The target, an archaeal Trm112p-like protein: MNKTMTDILACPIDKNHPLELFEINEKSDIVSEGVLFCPKCTRFYPIIEEIPIMLPDELRDKKQEMEFLENFKDKLPEKIITKAKPWHL

The starting minibinder, 73 residues long: GLSLLQRLRRRMEMEKEKIEKLLEKIGSKEGLKAFEEVWNIVMNAKDKDAEAALILYVRFNTNYLPDEIKKHQ

The predicted pose of the binder on its target:
């Protein structure tokens, strides 16, 4: 994901803008892994292989996203890891 | 490994049926038409246009999926 996409992205649930960007890994200034966080509804949206997963809860893959959180728990704040919606560790 | 466009296409293919079923369930004819248009753009895109294709897909999700769900819940 190009970081400038944060200028145009809004929470798919409540349309809140801007989302908070937490970068985990990047390549050539492109975020490969990270989190977009909505401070209004407290939902997180993982960035996986450069793609932000901007989907409603029922279309998301809980198993994949719980594995994502476990893999990166030491690189993300507690408001995401232990408190975010739709699921957390 | 895979290019950005190949990864986007793979993810869209995994999500296609769920997205279409959701849009049908909520009766969003506009959403189904918009999804078909974004699908065709992404599937016919070239690597130089991969970021623009990603933007279109993510904006489609934001514009058509959550609003229609909230409307019918």
């Amino acid at each position: 994901m190009n970081k400038t996409m944060t200028d145009i992205l809004a929470c798919p649930i409540d349309k809140n803008h801007p989302l908070e960007l937490f970068e985990i890994n990047e390549k050539s200034d492109i975020v490969s892994e990270g989190v977009l966080f909505c401070p209004k509804c407290t939902r997180f949206y993982p960035i996986i292989e450069e793609i932000p997963i901007m989907l409603p809860d029922e279309l998301r893959d809980k198993k994949q996203e719980m594995e994502f959180l476990e893999n990166f728990k030491d690189k993300l704040p507690e408001k995401i890891i232990t408190k975010a919606k739709p699921w957390h560790l | 490994g895979l290019s950005l466009l190949q990864r986007l296409r793979r993810r869209m293919e995994m999500e296609k049926e769920k997205i279409e079923k959701l849009l049908e369930k909520i009766g969003s004819k506009e959403g189904l038409k918009a999804f078909e248009e974004v699908w065709n753009i992404v599937m016919n895109a070239k690597d130089k246009d991969a970021e623009a294709a990603l933007i279109l897909y993510v904006r489609f999700n934001t514009n058509y999926l959550p609003d229609e769900i909230k409307k019918h819940q």

The site is a largely hydrophobic surface of loops and helices, edged with charges. The binder's helix 1 sets Arg7 and Arg10 against the target's Glu49 and Glu50, then runs past target Ile51, Ile53, Leu55 and Leu59. On helix 3, binder Leu54, Ile55, Val58 and Thr62 cover the target's Met5, Ile8, Leu9, Pro12, Pro52 and Met54.

All structures and binding effects here are computed, not measured. Each trial mutates the best binder so far, called the reference, and is compared with it.

p.Leu8Pro: keep or toss, binding-wise?

Toss; predicted binding worsens sharply. The binder's Leu8 only grazes target Ile51, yet with proline there the complex cannot be modelled reliably. Proline lacks the backbone NH that a helix needs, so it probably disrupts helix 1.

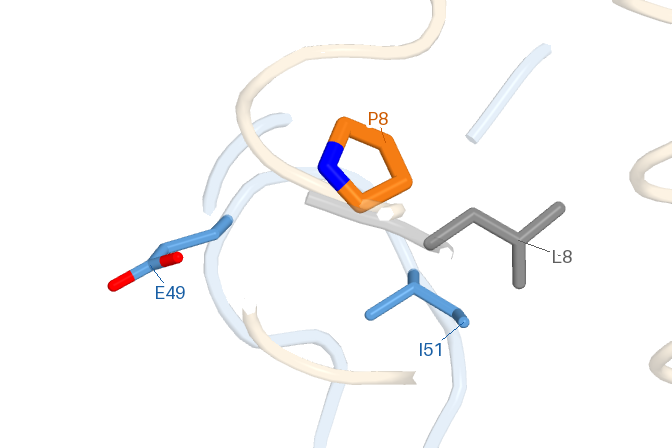
The p.Leu8Pro mutation near target Glu49 and Ile51, with the old side chain gray, the new one orange and target residues blue. In every panel, a dashed line is a polar contact in that particular model; the text goes by what most predictions agree on, which may be fewer bonds.

Should I prioritize p.Glu13Lys when choosing which binders to make?

Yes; predicted binding rises, and this becomes the reference. Neither side chain at this helix 1 position keeps in touch with the target, although binder Leu8 now rests against target Ile51. The benefit may be indirect, perhaps through overall charge.

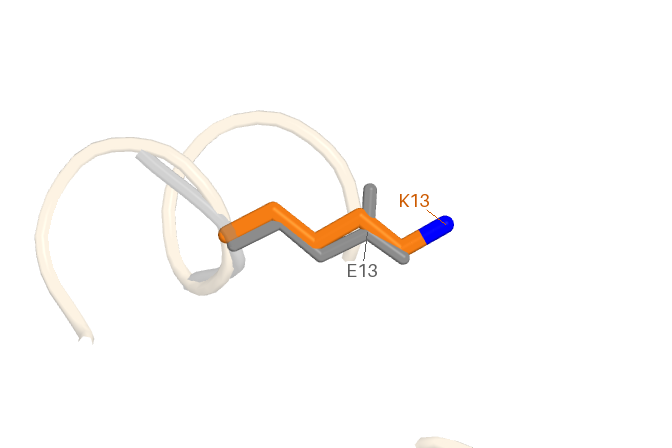
The p.Glu13Lys mutation, with no target residue close enough to draw.

Should the variant with p.Leu4Ile and p.Glu51Leu bind worse than the reference?

Yes, it is predicted to bind far worse. In the reference, helix 1's Leu4 skims target residues 49 to 51, and helix 3's Glu51 hydrogen-bonds to target Asn2. The variant finds no dependable placement, and the two mutations' effects cannot be separated.

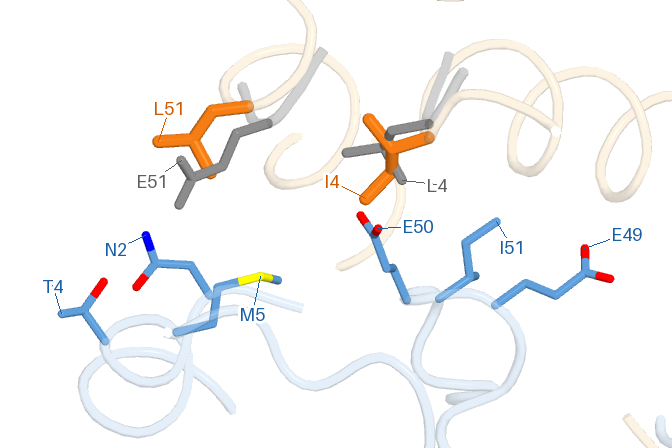
The p.Leu4Ile and p.Glu51Leu variant laid onto the earlier pose, beside target Asn2, Met5, Glu50 and Ile51.

Does p.Leu22Tyr weaken binding?

No, modelled binding looks unaffected. Leu22, on the binder's helix 1, lies against target Leu59. Tyrosine preserves that hydrophobic contact and also reaches target Glu58, without evident benefit, so leucine stays.

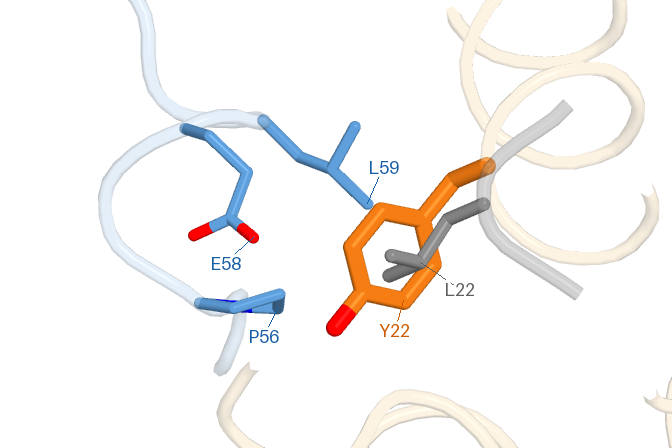
The p.Leu22Tyr mutation beside target Pro56, Glu58 and Leu59.

Could p.Asn61Leu boost the binder's affinity?

Yes, it is predicted to, and it joins the reference. On helix 3, Asn61 meets target Leu55, while leucine reaches target Met54 too, plausibly a better match for these nonpolar neighbours. Binder Thr62 loses its backbone hydrogen bond to target Lys15 but gains contact with Met54. Binder Pro66 also meets target Pro12, and binder Asp67 forms a salt bridge with Lys15.

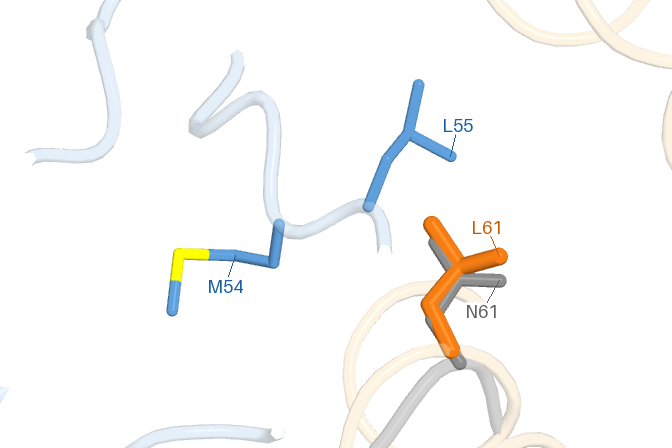
The p.Asn61Leu mutation beside target Met54 and Leu55.

And p.Leu22Glu: good idea or bad idea for binding?

Bad idea; predicted binding drops. Glutamate still touches target Leu59, but brings a negative charge close to target Glu58. Repulsion and a poorer hydrophobic match may both contribute.

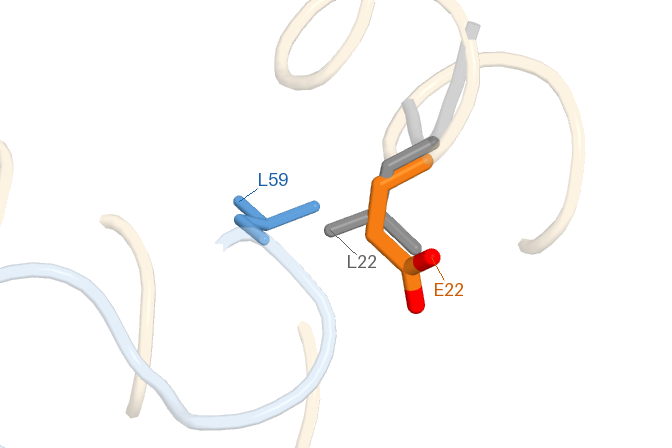
The p.Leu22Glu mutation beside target Leu59.

p.Ile19Leu: keep or toss?

Either; computed binding is about the same, so the reference stands. Ile19, on the binder's helix 1, only brushes target Leu59, and the similarly hydrophobic leucine makes fuller contact. Elsewhere, binder Glu51 stops packing against target Asn2.

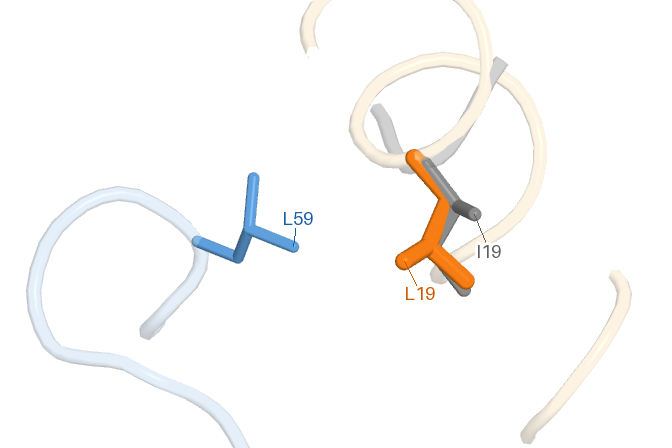
The p.Ile19Leu mutation beside target Leu59.

Does p.Ile19Asp deserve priority?

No; predicted binding falls steeply, and no convincing complex emerges. Although isoleucine hardly reaches target Leu59, it may help hold the binder's helices together, a job that leucine could do and a short, charged aspartate could not.

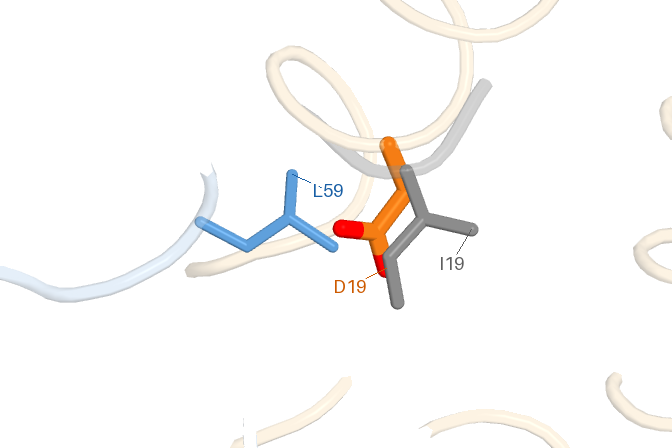
The p.Ile19Asp mutation beside target Leu59.

Should we expect p.Arg59Ile to bind worse than the reference?

No, the prediction is about the same. Arg59, on the binder's helix 3, hydrogen-bonds to the backbone of target Ile8, which isoleucine merely grazes. That bond seems dispensable, though arginine stays.

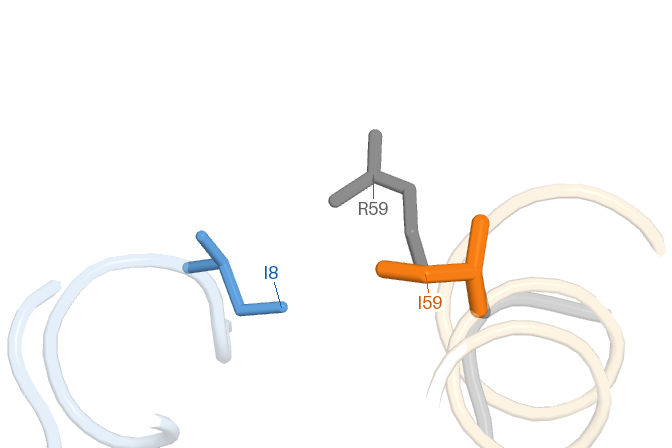
The p.Arg59Ile mutation beside target Ile8.

Does p.Arg10Lys weaken binding?

No, predicted binding looks unaffected. On helix 1, Arg10 forms a salt bridge with target Glu49, which the shorter lysine scarcely reaches. Binder Arg7 also loses its bridge to target Glu50. These charge pairs may add little, perhaps because water competes for them. The reference keeps Arg10.

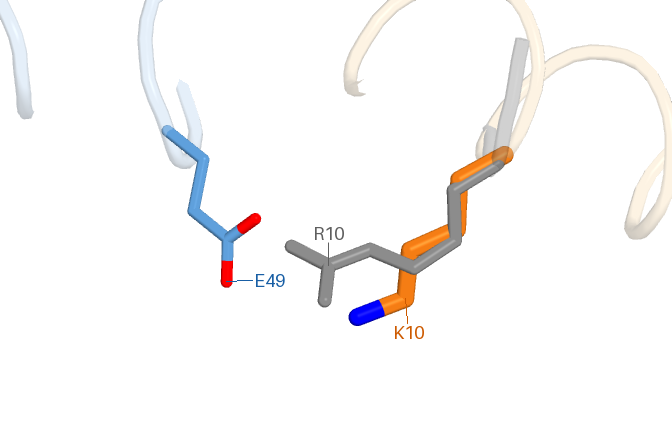
The p.Arg10Lys mutation beside target Glu49.

Could p.Glu51Asp boost affinity?

No, it is expected to stay level, and glutamate remains. The binder's Glu51 leans on target Asn2, whereas the shorter aspartate keeps the charge without any lasting target contact. Touching Asn2 thus appears optional.

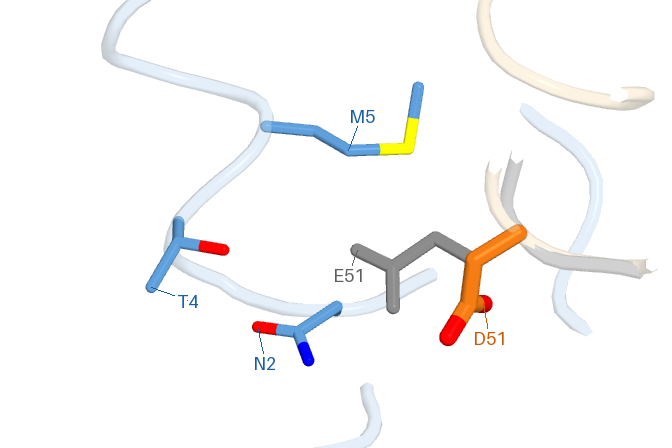
The p.Glu51Asp mutation near target Asn2, Thr4 and Met5.

How about p.Glu15Tyr with p.Leu54Arg: good idea or bad?

Bad idea; predicted binding plunges, with no trustworthy docking arrangement. In the reference, helix 1's Glu15 touches target Leu55, and helix 3's Leu54 nestles among target Met5, Ile51 and Pro52. Forcing a charge into that hydrophobic cluster is a plausible cause, but neither mutation is tested alone.

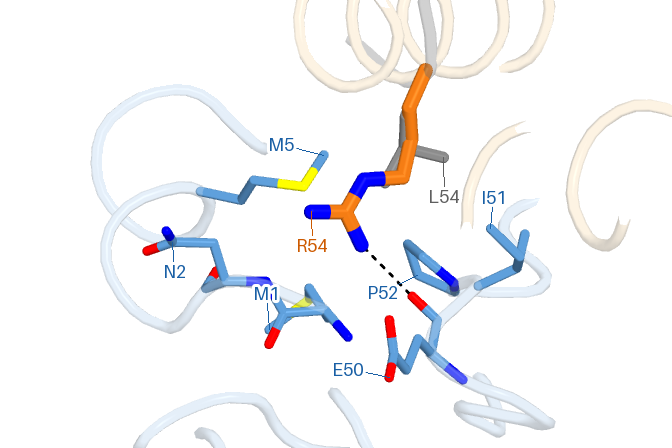
The p.Leu54Arg mutation among target residues including Met5, Ile51 and Pro52.

p.Ile55Lys with p.Thr62Ile: keep or toss?

Keep; predicted binding improves, and both helix 3 mutations enter the reference. Lys55 retains isoleucine's contacts with target Met5 and Ile8, presumably through its hydrocarbon stem. Ile62 keeps threonine's contacts with target Pro12 and Met54, adds target Leu9, and regains the backbone hydrogen bond to target Lys15. Binder Arg59 also settles against target Ile8. Fuller hydrophobic coverage may explain the gain, but neither mutation can be credited separately.

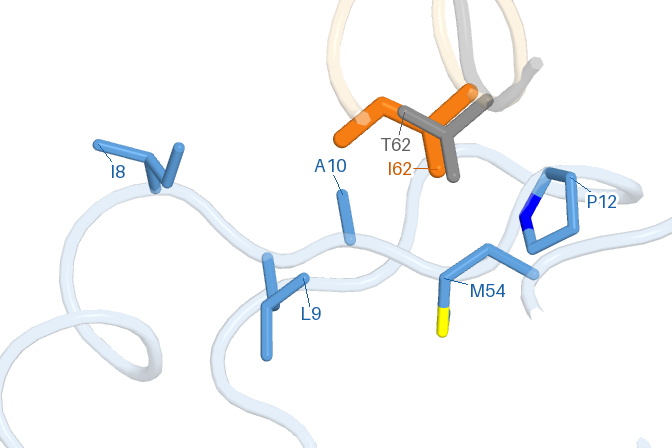
The p.Thr62Ile mutation among target Ile8, Leu9, Ala10, Pro12 and Met54.

Should I prioritize a binder with p.Leu4Met and p.Leu8Arg?

No; predicted binding falls a long way. The original helix 1 leucines only skim the target, whereas Met4 meets target Glu50, and Arg8 forms a salt bridge with Glu50 and lies against target Ile51. However, binder Arg7 loses its packing against target Glu49 and Ile51, and binder Leu54 loses target Pro52. The pair may gain local contacts at the expense of the wider fit.

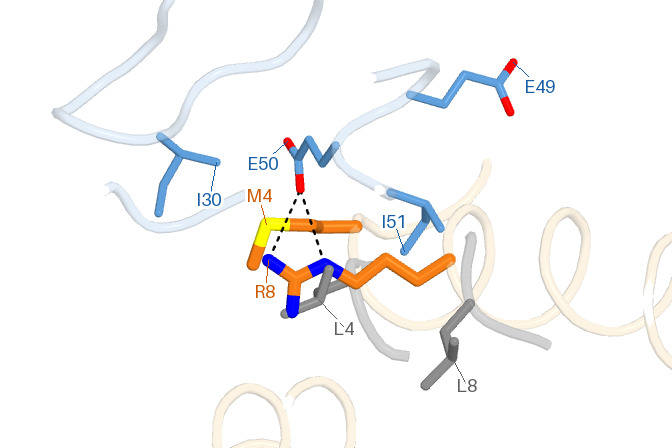
The p.Leu4Met and p.Leu8Arg mutations near target Ile30, Glu49, Glu50 and Ile51.

Should the p.Leu22Lys variant bind worse than the reference?

Yes, it is predicted to. Lysine keeps the contact with target Leu59 and adds a salt bridge to target Glu58, but among other shifts, binder Val58 loses target Met5 and binder Ile62 loses target Pro12. Since both charges fare poorly at position 22 while tyrosine is tolerated, an uncharged, hydrophobic side chain seems preferable.

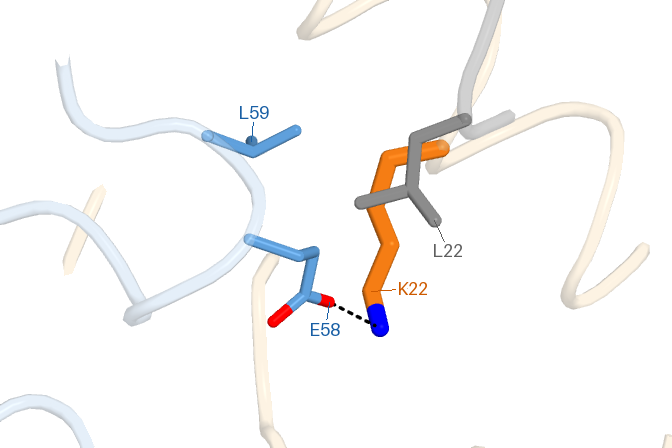
The p.Leu22Lys mutation beside target Glu58 and Leu59.

Does p.Asn63Asp weaken binding?

No, computed binding looks unchanged. At this helix 3 position, aspartate keeps asparagine's backbone hydrogen bond to target Lys15 and adds a salt bridge to it. The cost of shedding water may offset the attraction, and asparagine stays.

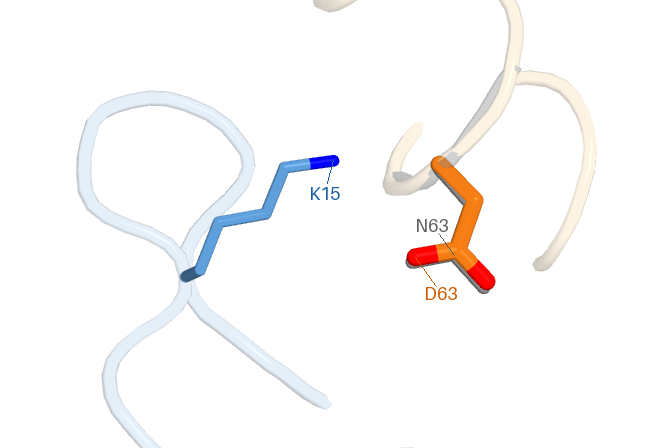
The p.Asn63Asp mutation beside target Lys15.

Could p.Asn63Tyr boost affinity?

No, predicted affinity stays level, so it is not adopted. Tyrosine trades the backbone hydrogen bond to target Lys15 for packing against it, and hydrogen-bonds to the backbone of target Ile8. Binder Ile62 loses target Pro12, so gains and losses may cancel.

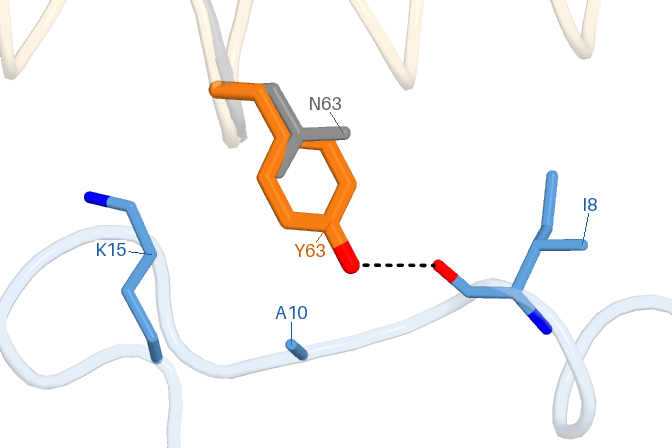
The p.Asn63Tyr mutation near target Ile8, Ala10 and Lys15.

And p.Leu22Ile: good idea or bad?

Neither, really; modelled binding holds steady. Isoleucine meets target Leu59 as leucine does, consistent with a preference for hydrophobic character over exact shape. The reference keeps leucine.

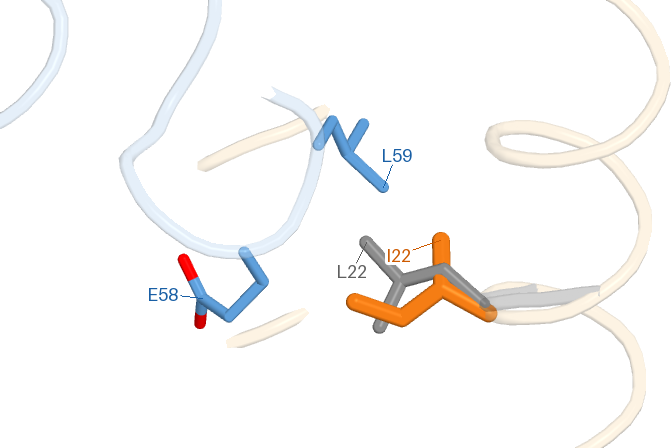
The p.Leu22Ile mutation beside target Glu58 and Leu59.

p.Leu4Lys: keep or toss, binding-wise?

Either; predicted binding is unaffected, and the reference stands. Leucine brushes target Glu50 and Ile51, and lysine is just as loosely placed by target Asn2 and Ile51. Binder Arg7 shifts its packing from target Glu49 to Glu50. This edge of the interface appears to tolerate a positive charge.

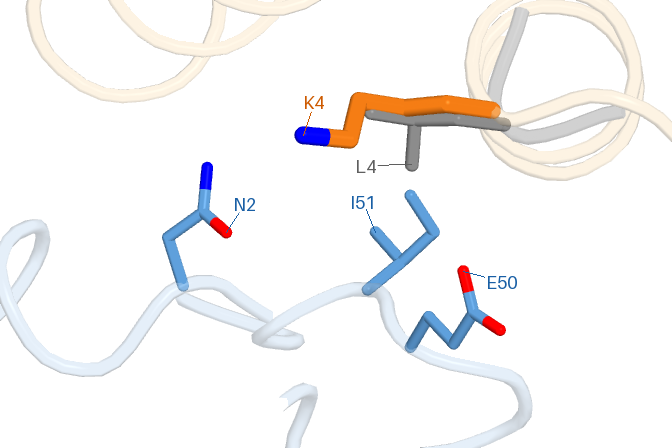
The p.Leu4Lys mutation near target Asn2, Glu50 and Ile51.

Which design comes out best?

It carries p.Glu13Lys, p.Ile55Lys, p.Asn61Leu and p.Thr62Ile, has a confidently modelled interface, and is predicted to bind far better than the starting design.

Its sequence: GLSLLQRLRRRMKMEKEKIEKLLEKIGSKEGLKAFEEVWNIVMNAKDKDAEAALKLYVRFLINYLPDEIKKHQ

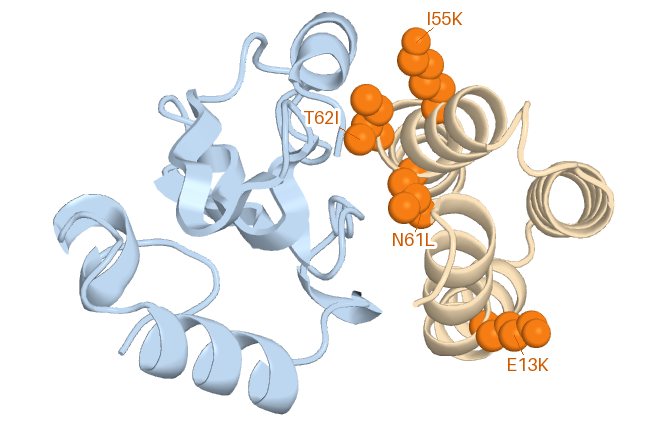
The final complex, with the target pale blue, the binder pale orange and the mutated side chains as orange spheres.

What does this target want from a binder?

The predictions favor a hydrophobic face on helix 3: Leu54 against target Met5, Ile51 and Pro52, Val58 against target Met5, Leu61 against target Met54 and Leu55, and Ile62 against target Leu9, Pro12 and Met54. At binder position 55, either isoleucine or lysine can cover target Met5 and Ile8. Backbone hydrogen bonds and binder Asp67 engage target Lys15.

On helix 1, the favored design sets Arg7 and Arg10 by target Glu49, Arg11 across target Ile51 and Ile53, and Glu15 against target Leu55. Binder positions 19 and 22, near target Leu59, do best with hydrophobic side chains.

The predictions argue against proline at binder position 8, aspartate at 19 and either charge at 22, and against the pairs Ile4 with Leu51, Tyr15 with Arg54, and Met4 with Arg8. Overall, they favor covering the target's nonpolar patch over adding salt bridges around its rim.